# A nanobody against a Bradyrhizobium nuclease domain protein

A binder at this site must cover hydrophobic side chains interspersed with charges and exposed backbone, on a surface made largely of loops. The target is a Phage-Barnase-EndoU-ColicinE5/D-RelE like nuclease 3 domain-containing protein from Bradyrhizobium. All structures and effects described here come from computation, not experiment.

Target sequence: MKQEVKRDDRGNKPRREKRKELSLGPLPVAKINAAFEMELAAGDVVFSAGAQVHAERRHPKEFLLCLPYLSGIVTDPLYIGDDHKNPGIELISRVVAADSMVLVAINLDRDEQGRYHVLSFYPVKAEKIESRRQKGFLKVAPNV

Starting nanobody: EVQLVESGGGLVQAGGSLRLSCVASGIISSSAFTAWYRQPPGNERDWVATIYKENTDYADSVKGRFTVSRDNAKNTLYLQMNSLEPEDTATYYCWDFGRRIWGQGTLVTVSS

In silico complex, binder last:
Amino acid sequence: MKQEVKRDDRGNKPRREKRKELSLGPLPVAKINAAFEMELAAGDVVFSAGAQVHAERRHPKEFLLCLPYLSGIVTDPLYIGDDHKNPGIELISRVVAADSMVLVAINLDRDEQGRYHVLSFYPVKAEKIESRRQKGFLKVAPNV
Amino acid sequence: EVQLVESGGGLVQAGGSLRLSCVASGIISSSAFTAWYRQPPGNERDWVATIYKENTDYADSVKGRFTVSRDNAKNTLYLQMNSLEPEDTATYYCWDFGRRIWGQGTLVTVSS
């Protein structure tokens, strides 16, 4: 959602929309369970306002370019794995607009409403993807 | 039901070595992703090392000093820690990725 900006926010700051939680669609549990022999329950993926602020602070250019595509990455990833940074799941796909592979890290501990939360997202270099694939730490999402 | 039990932690002087063990109460599949994480006092849990089949990967801070290995016959994951530094002080946890289970942790304290 674009923020409407009319004047300098130091002087005559207009009322602006607060950042809202985003719903990104269902986690592809059938693919994840098949890839890693897990038993994840079905649930939607959400991206909280706080997590969005964190992701934007870490990768401001990529945040703006990739945010519209996160639903596609989350619901239909090309690769699935563990990024080691968080003991959860990573979902990876190409974002042509950003000329990059983009990783979305997901917390697999569901909230009270049964939903999965995005921890972060950021670009990943192709050589890192290939290295992890060769070692088997990153798997091509299976067709199920 | 599978449980993971870590052992081998303790107090050690900087420059010393320890070997941690993680024994599973059920079968650890040869195809399971298993890992070591650590939680320094007052800090978040950090990844240390992962093993999958014969492949290993390490956090930059421990490369060359730590070695993860697995003995499938003993259903045991190991972490050999050499050249220990005070920054390695943490509770070390074993993690089974597929089952998403943690061990209870074993404390390593490295004194200067």

Numbering is sequential along each chain, not by an antibody scheme. Replaced residues always belong to the binder. Each mutant is built on and compared with the reference, the best design so far, which changes only where stated.

## Aromatic contacts in CDR2 and CDR3

The first mutant combines Asp57 to Gly in CDR2 with Phe97 to Tyr in CDR3. Asp57 rests on target Phe137, and Phe97 on target Phe36, Met38 and Asp82. This mutant should bind far less tightly than the reference. It has no reliable pose, and neither replacement can be blamed individually.

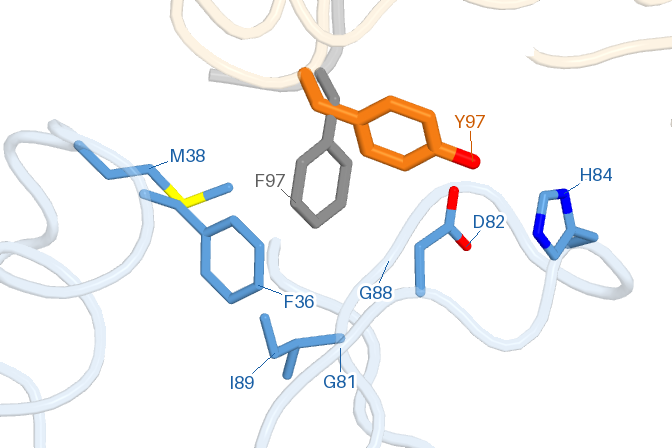
Phe97 to Tyr, laid onto the reference pose near target Phe36, Met38 and Asp82, with the old side chain gray, the new orange and target residues blue. Throughout, dashed lines are the polar contacts of just the one model drawn; some don't hold up in repeat predictions, and the text doesn't count them.

Next, Tyr52 to Asp accompanies Gly98 to Asp. Tyr52 covers target Gly136 and Phe137 and hydrogen-bonds to Lys139, while Gly98 grazes target Phe36, Glu37 and Met38. The computed verdict is strongly detrimental. The placement becomes uncertain, possibly because a ring is lost or a carboxylate approaches target Glu37.

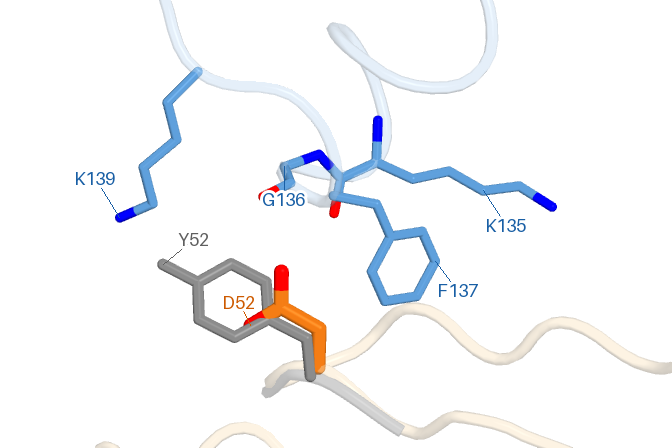
Tyr52 to Asp, laid onto the reference pose near target Gly136, Phe137 and Lys139.

## Position 33 and the CDR3 arginine

Phe33 to Trp replaces a CDR1 ring lying against target Phe36, Gly136, Phe137 and Lys139. Under this replacement, predicted binding is better, and the mutant becomes the reference. The indole keeps both phenylalanines and reaches target Gly81 and Asp82 instead of Gly136 and Lys139. Binder Ser29 and Ser31 gain contacts around target Phe36, although Tyr52 loses its bond to target Lys139. Reaching Asp82 and engaging more of CDR1 may explain the gain.

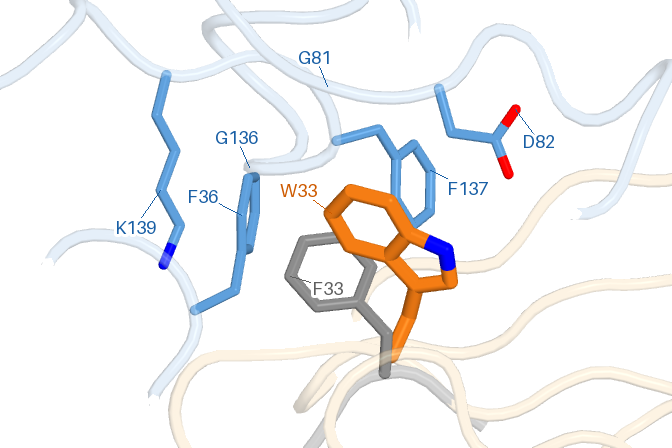
Phe33 to Trp among target Phe36, Gly81, Asp82 and Phe137.

Arg100 to Lys alters a residue that lies along target Met38, Leu40 and Leu108, bonds to the Leu108 backbone and forms a salt bridge with Asp109. The calculation suggests much poorer binding. Lysine touches only Met38 and Leu108, and binder Ser29 and Ser31 lose contacts with target Phe36. Charge alone seems insufficient without the reach and multiple hydrogen-bond donors of arginine.

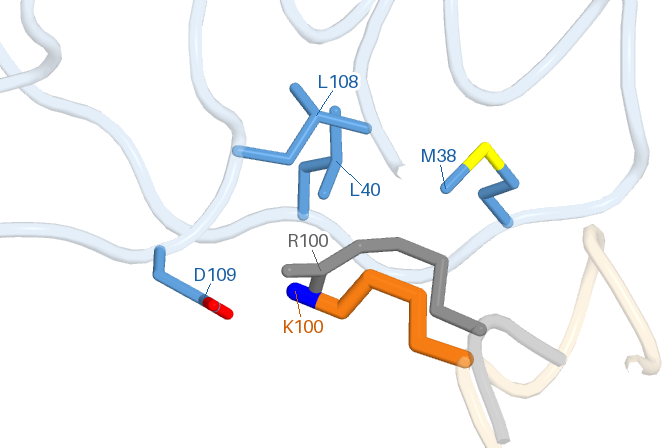
Arg100 to Lys beside target Met38, Leu40, Leu108 and Asp109.

Trp33 to Ser is paired with Thr56 to Ser. Trp33 spans target Phe36, Gly81, Asp82 and Phe137, and the Thr56 backbone bonds to target Lys135. The mutant shows better predicted binding and becomes the reference. Ser33 hydrogen-bonds to target Asp82, while Ser56 makes no lasting contact. Binder Trp47 and Thr50 gain bonds to the target His84 backbone, and Asp57 leaves target Phe137. A smaller residue 33 may let that loop settle closer, but the two replacements are not separated.

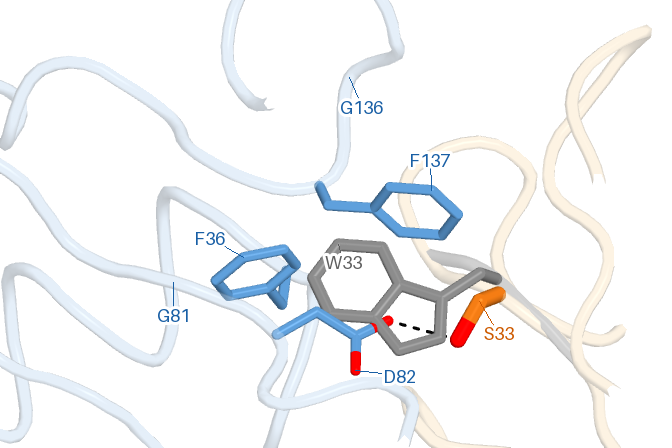
Trp33 to Ser near target Phe36, Asp82 and Phe137.

Ser33 to Gly removes the hydroxyl bonded to target Asp82. This mutant should bind much more weakly than the reference. No dependable pose emerges, suggesting that smallness is not enough and that the hydrogen bond matters, though glycine may also loosen the loop.

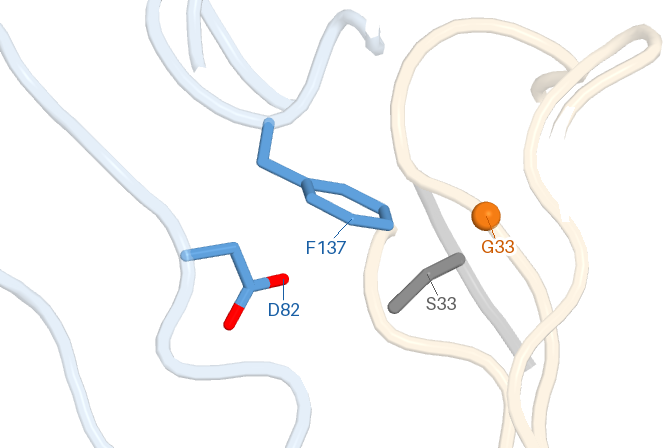
Ser33 to Gly near target Asp82 and Phe137.

## The CDR1 serines and their partners in CDR2 and CDR3

Ser31 to Ala changes a residue that touches target Phe36 and Glu37 and bonds through its backbone to Lys139. The computed effect is inconsequential, so Ser31 stays. Alanine keeps all these contacts, which implies that the hydroxyl is dispensable.

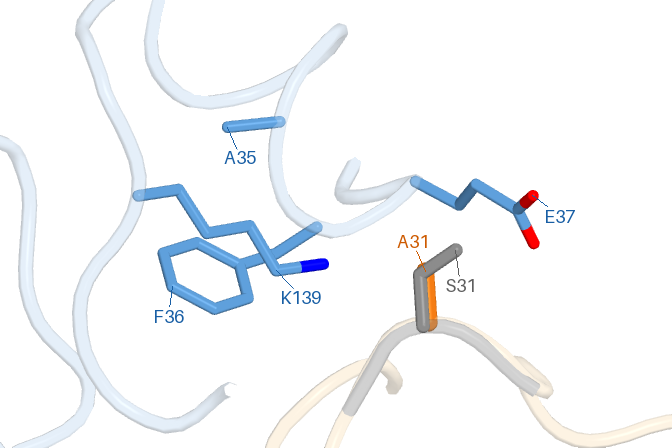
Ser31 to Ala beside target Phe36, Glu37 and Lys139.

Ser29 to Met comes with Asn55 to Gln. Ser29 hydrogen-bonds to target Glu37 and the Phe36 backbone, and Asn55 to the target Lys135 backbone. With this pair, predicted binding is far worse. Met29 has no stable contact, Gln55 merely rests on Lys135, and the pose shifts, costing binder Ser31, Tyr37 and Trp47 hydrogen bonds. Either short polar side chain may be needed to hold the binder in register.

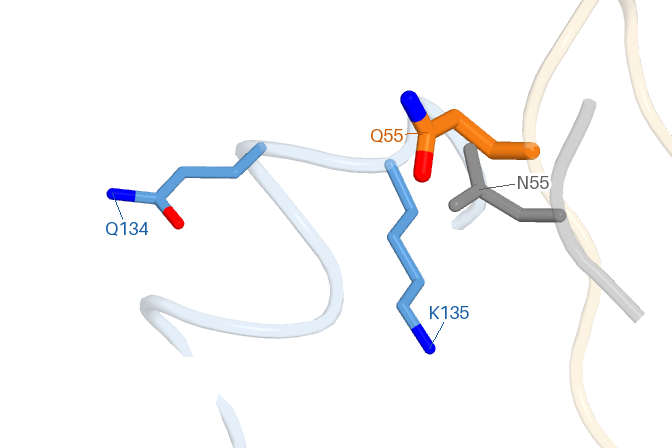
Asn55 to Gln near target Gln134 and Lys135.

Ser30 to Asn affects a residue that only brushes target Glu37. Modelling suggests essentially unchanged binding, and Ser30 is retained. Asparagine is equally peripheral, and a new bond from binder Arg99 to the Glu37 backbone brings no evident benefit.

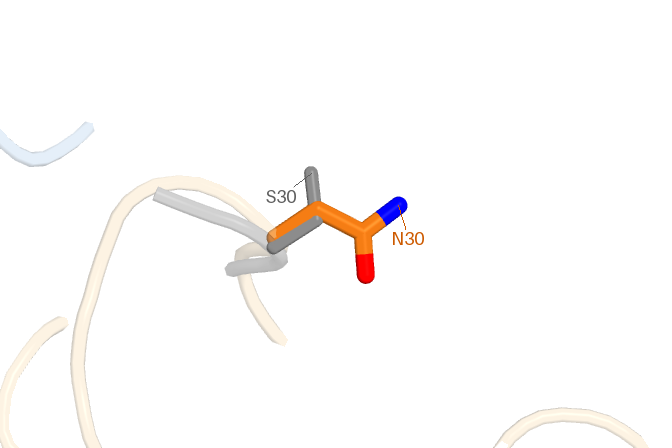
Ser30 to Asn, with no target residue close enough to draw.

Ser30 to Ile is combined with Asn55 to Gly, altering the marginal contact with target Glu37 and the bond to target Lys135. The mutant shows much poorer predicted binding. Ile30 remains peripheral, Gly55 cannot supply the side-chain bond, and binder Ser29 loses its bond to target Phe36. New contacts elsewhere do not compensate. Losing Asn55 is the likelier cause, though it is not isolated.

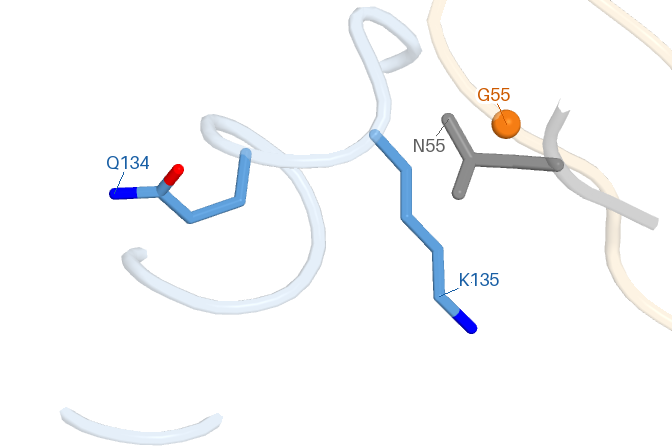
Asn55 to Gly near target Gln134 and Lys135.

Ser29 to Glu and Phe97 to Tyr change the bonds to target Phe36 and Glu37 and the ring against target Phe36, Met38 and Asp82. This mutant should bind far less tightly than the reference. Its docking is unresolved. Glutamate could repel Glu37, or the tyrosine hydroxyl could crowd a snug site.

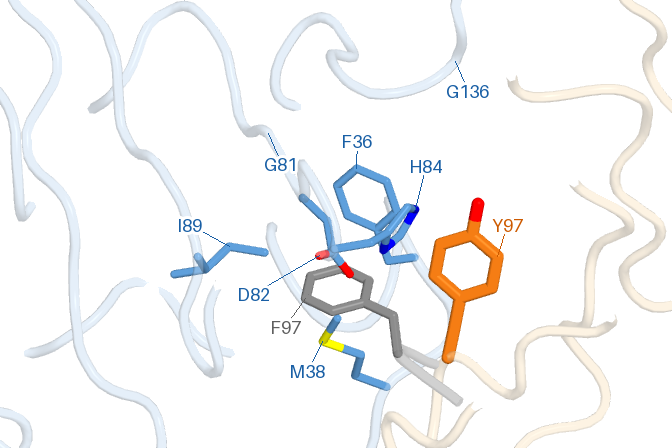
Phe97 to Tyr among target Phe36, Met38 and Asp82.

Ser30 to Lys places a positive charge at the position skimming target Glu37. The computed verdict is neutral, and the reference stands. Lys30 bonds to Glu37 through its backbone but forms no salt bridge, consistent with a side chain that contributes little.

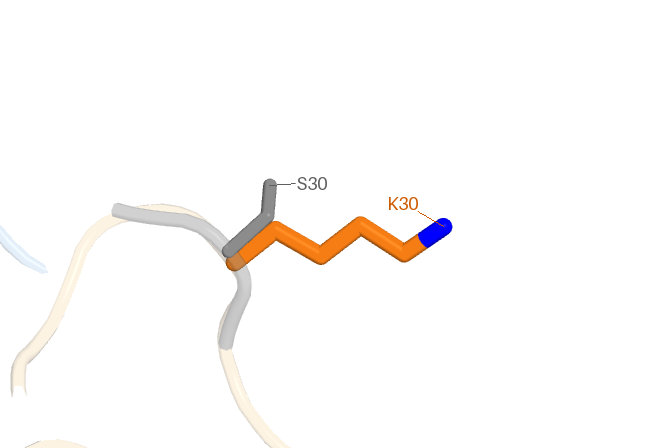
Ser30 to Lys, with no target residue within drawing range.

Ser31 to Trp accompanies Arg100 to Lys. Ser31 contacts target Phe36, Glu37 and Lys139, and Arg100 contacts target Met38, Leu108 and Asp109. Under these replacements, expected binding is far worse. Trp31 hardly reaches Glu37, binder Ser29 disengages, and Lys100 lies on target Leu40 and Leu108 without the salt bridge. Lysine alone gave a large predicted loss earlier, so the share due to tryptophan is unknown.

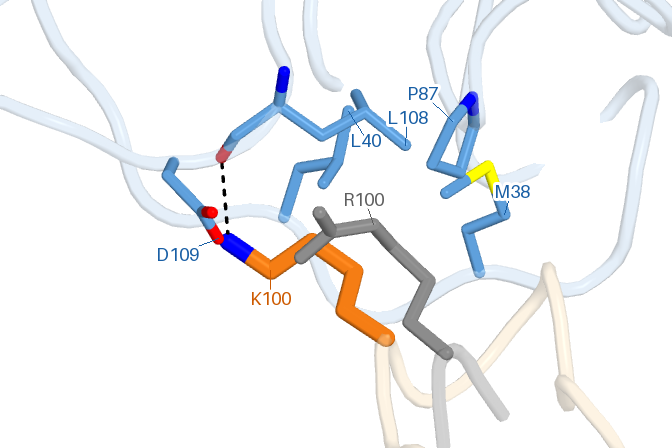
Arg100 to Lys near target Leu40, Leu108 and Asp109.

## Around target Asp82 and Phe137

Phe97 to Arg and Gly98 to Arg replace the ring on target Phe36, Met38 and Asp82 and the adjacent, lightly touching glycine. The calculation suggests much weaker binding. Arg97 nonetheless keeps those neighbours and adds a salt bridge to Asp82, and Arg98 bonds to the target Glu37 backbone. Binder Ser29 and Ser31 each lose a hydrogen bond. Burying charge beside hydrophobic residues, or disturbing CDR1, may cost more than the new bonds return.

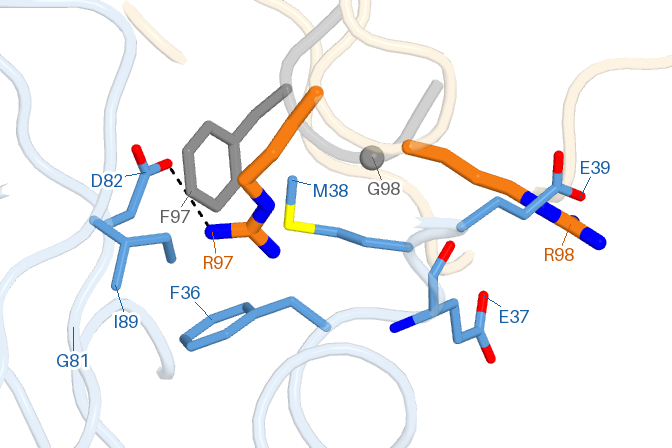
Phe97 to Arg and Gly98 to Arg near target Phe36, Glu37, Met38 and Asp82.

Tyr52 to Thr shortens the side chain covering target Gly136 and Phe137. The mutant shows far poorer predicted binding. Threonine still touches Phe137 and bonds to the target Lys135 backbone, but leaves Gly136, while binder Asn55 loses its own bond to Lys135. A broad ring probably suits this surface, in keeping with the earlier aspartate mutant.

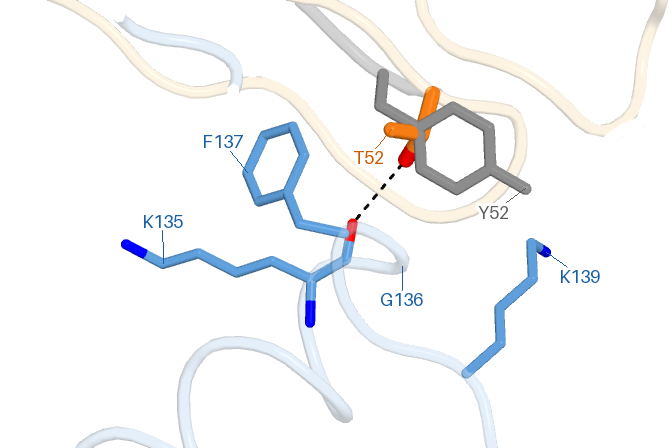
Tyr52 to Thr beside target Lys135, Gly136 and Phe137.

Ser33 to Glu is paired with Asp57 to Glu. Ser33 bonds to target Asp82, while Asp57 now bonds to target His84 and forms a salt bridge with Lys85. This mutant should bind much less tightly than the reference. No convincing pose is found. Repulsion between Glu33 and Asp82 is plausible, but the longer residue 57 may also contribute.

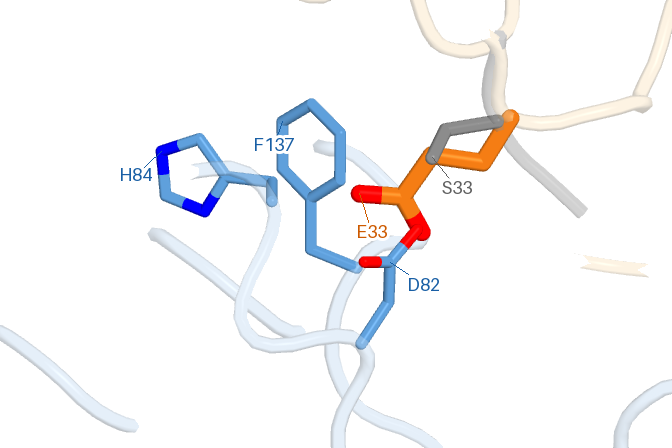
Ser33 to Glu, laid onto the reference pose near target Asp82, His84 and Phe137.

## The whole interface

The best design carries Phe33 to Ser and Thr56 to Ser. It is predicted to bind far better than the starting nanobody, with a confidently modelled interface.

Final sequence: EVQLVESGGGLVQAGGSLRLSCVASGIISSSASTAWYRQPPGNERDWVATIYKENSDYADSVKGRFTVSRDNAKNTLYLQMNSLEPEDTATYYCWDFGRRIWGQGTLVTVSS

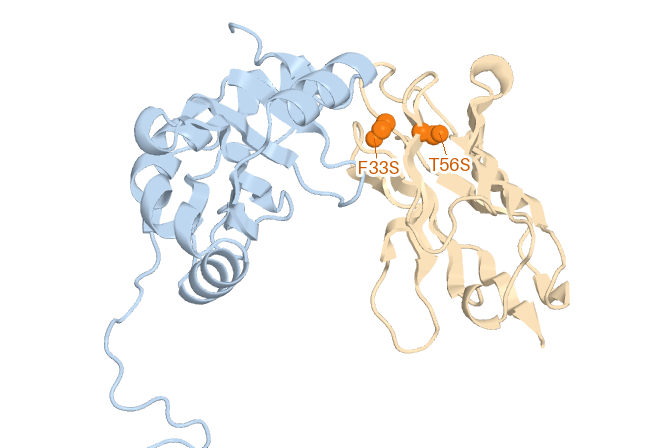
The final complex, with the target pale blue, the binder pale orange and the changed side chains as orange spheres.

The predictions favor an uncharged hydrogen-bond donor at binder position 33 facing target Asp82, tyrosine at 52 over target Gly136 and Phe137, and arginine at 100 paired with target Asp109. With less certainty, since they change only in pairs, they favor keeping Phe97 against target Phe36 and Met38, the short polar Ser29 and Asn55 at the target backbone, and Asp57 at target His84 and Lys85. Binder Tyr37, Trp47, Thr50, Trp95 and Trp102 line the target loop from His84 to Pro87 but remain untested.

Position 30 tolerates asparagine or lysine, and position 31 alanine. The predictions argue against glycine at 33, lysine at 100 and small residues at 52, and more tentatively against acids facing target Glu37 or Asp82 and paired arginines at 97 and 98.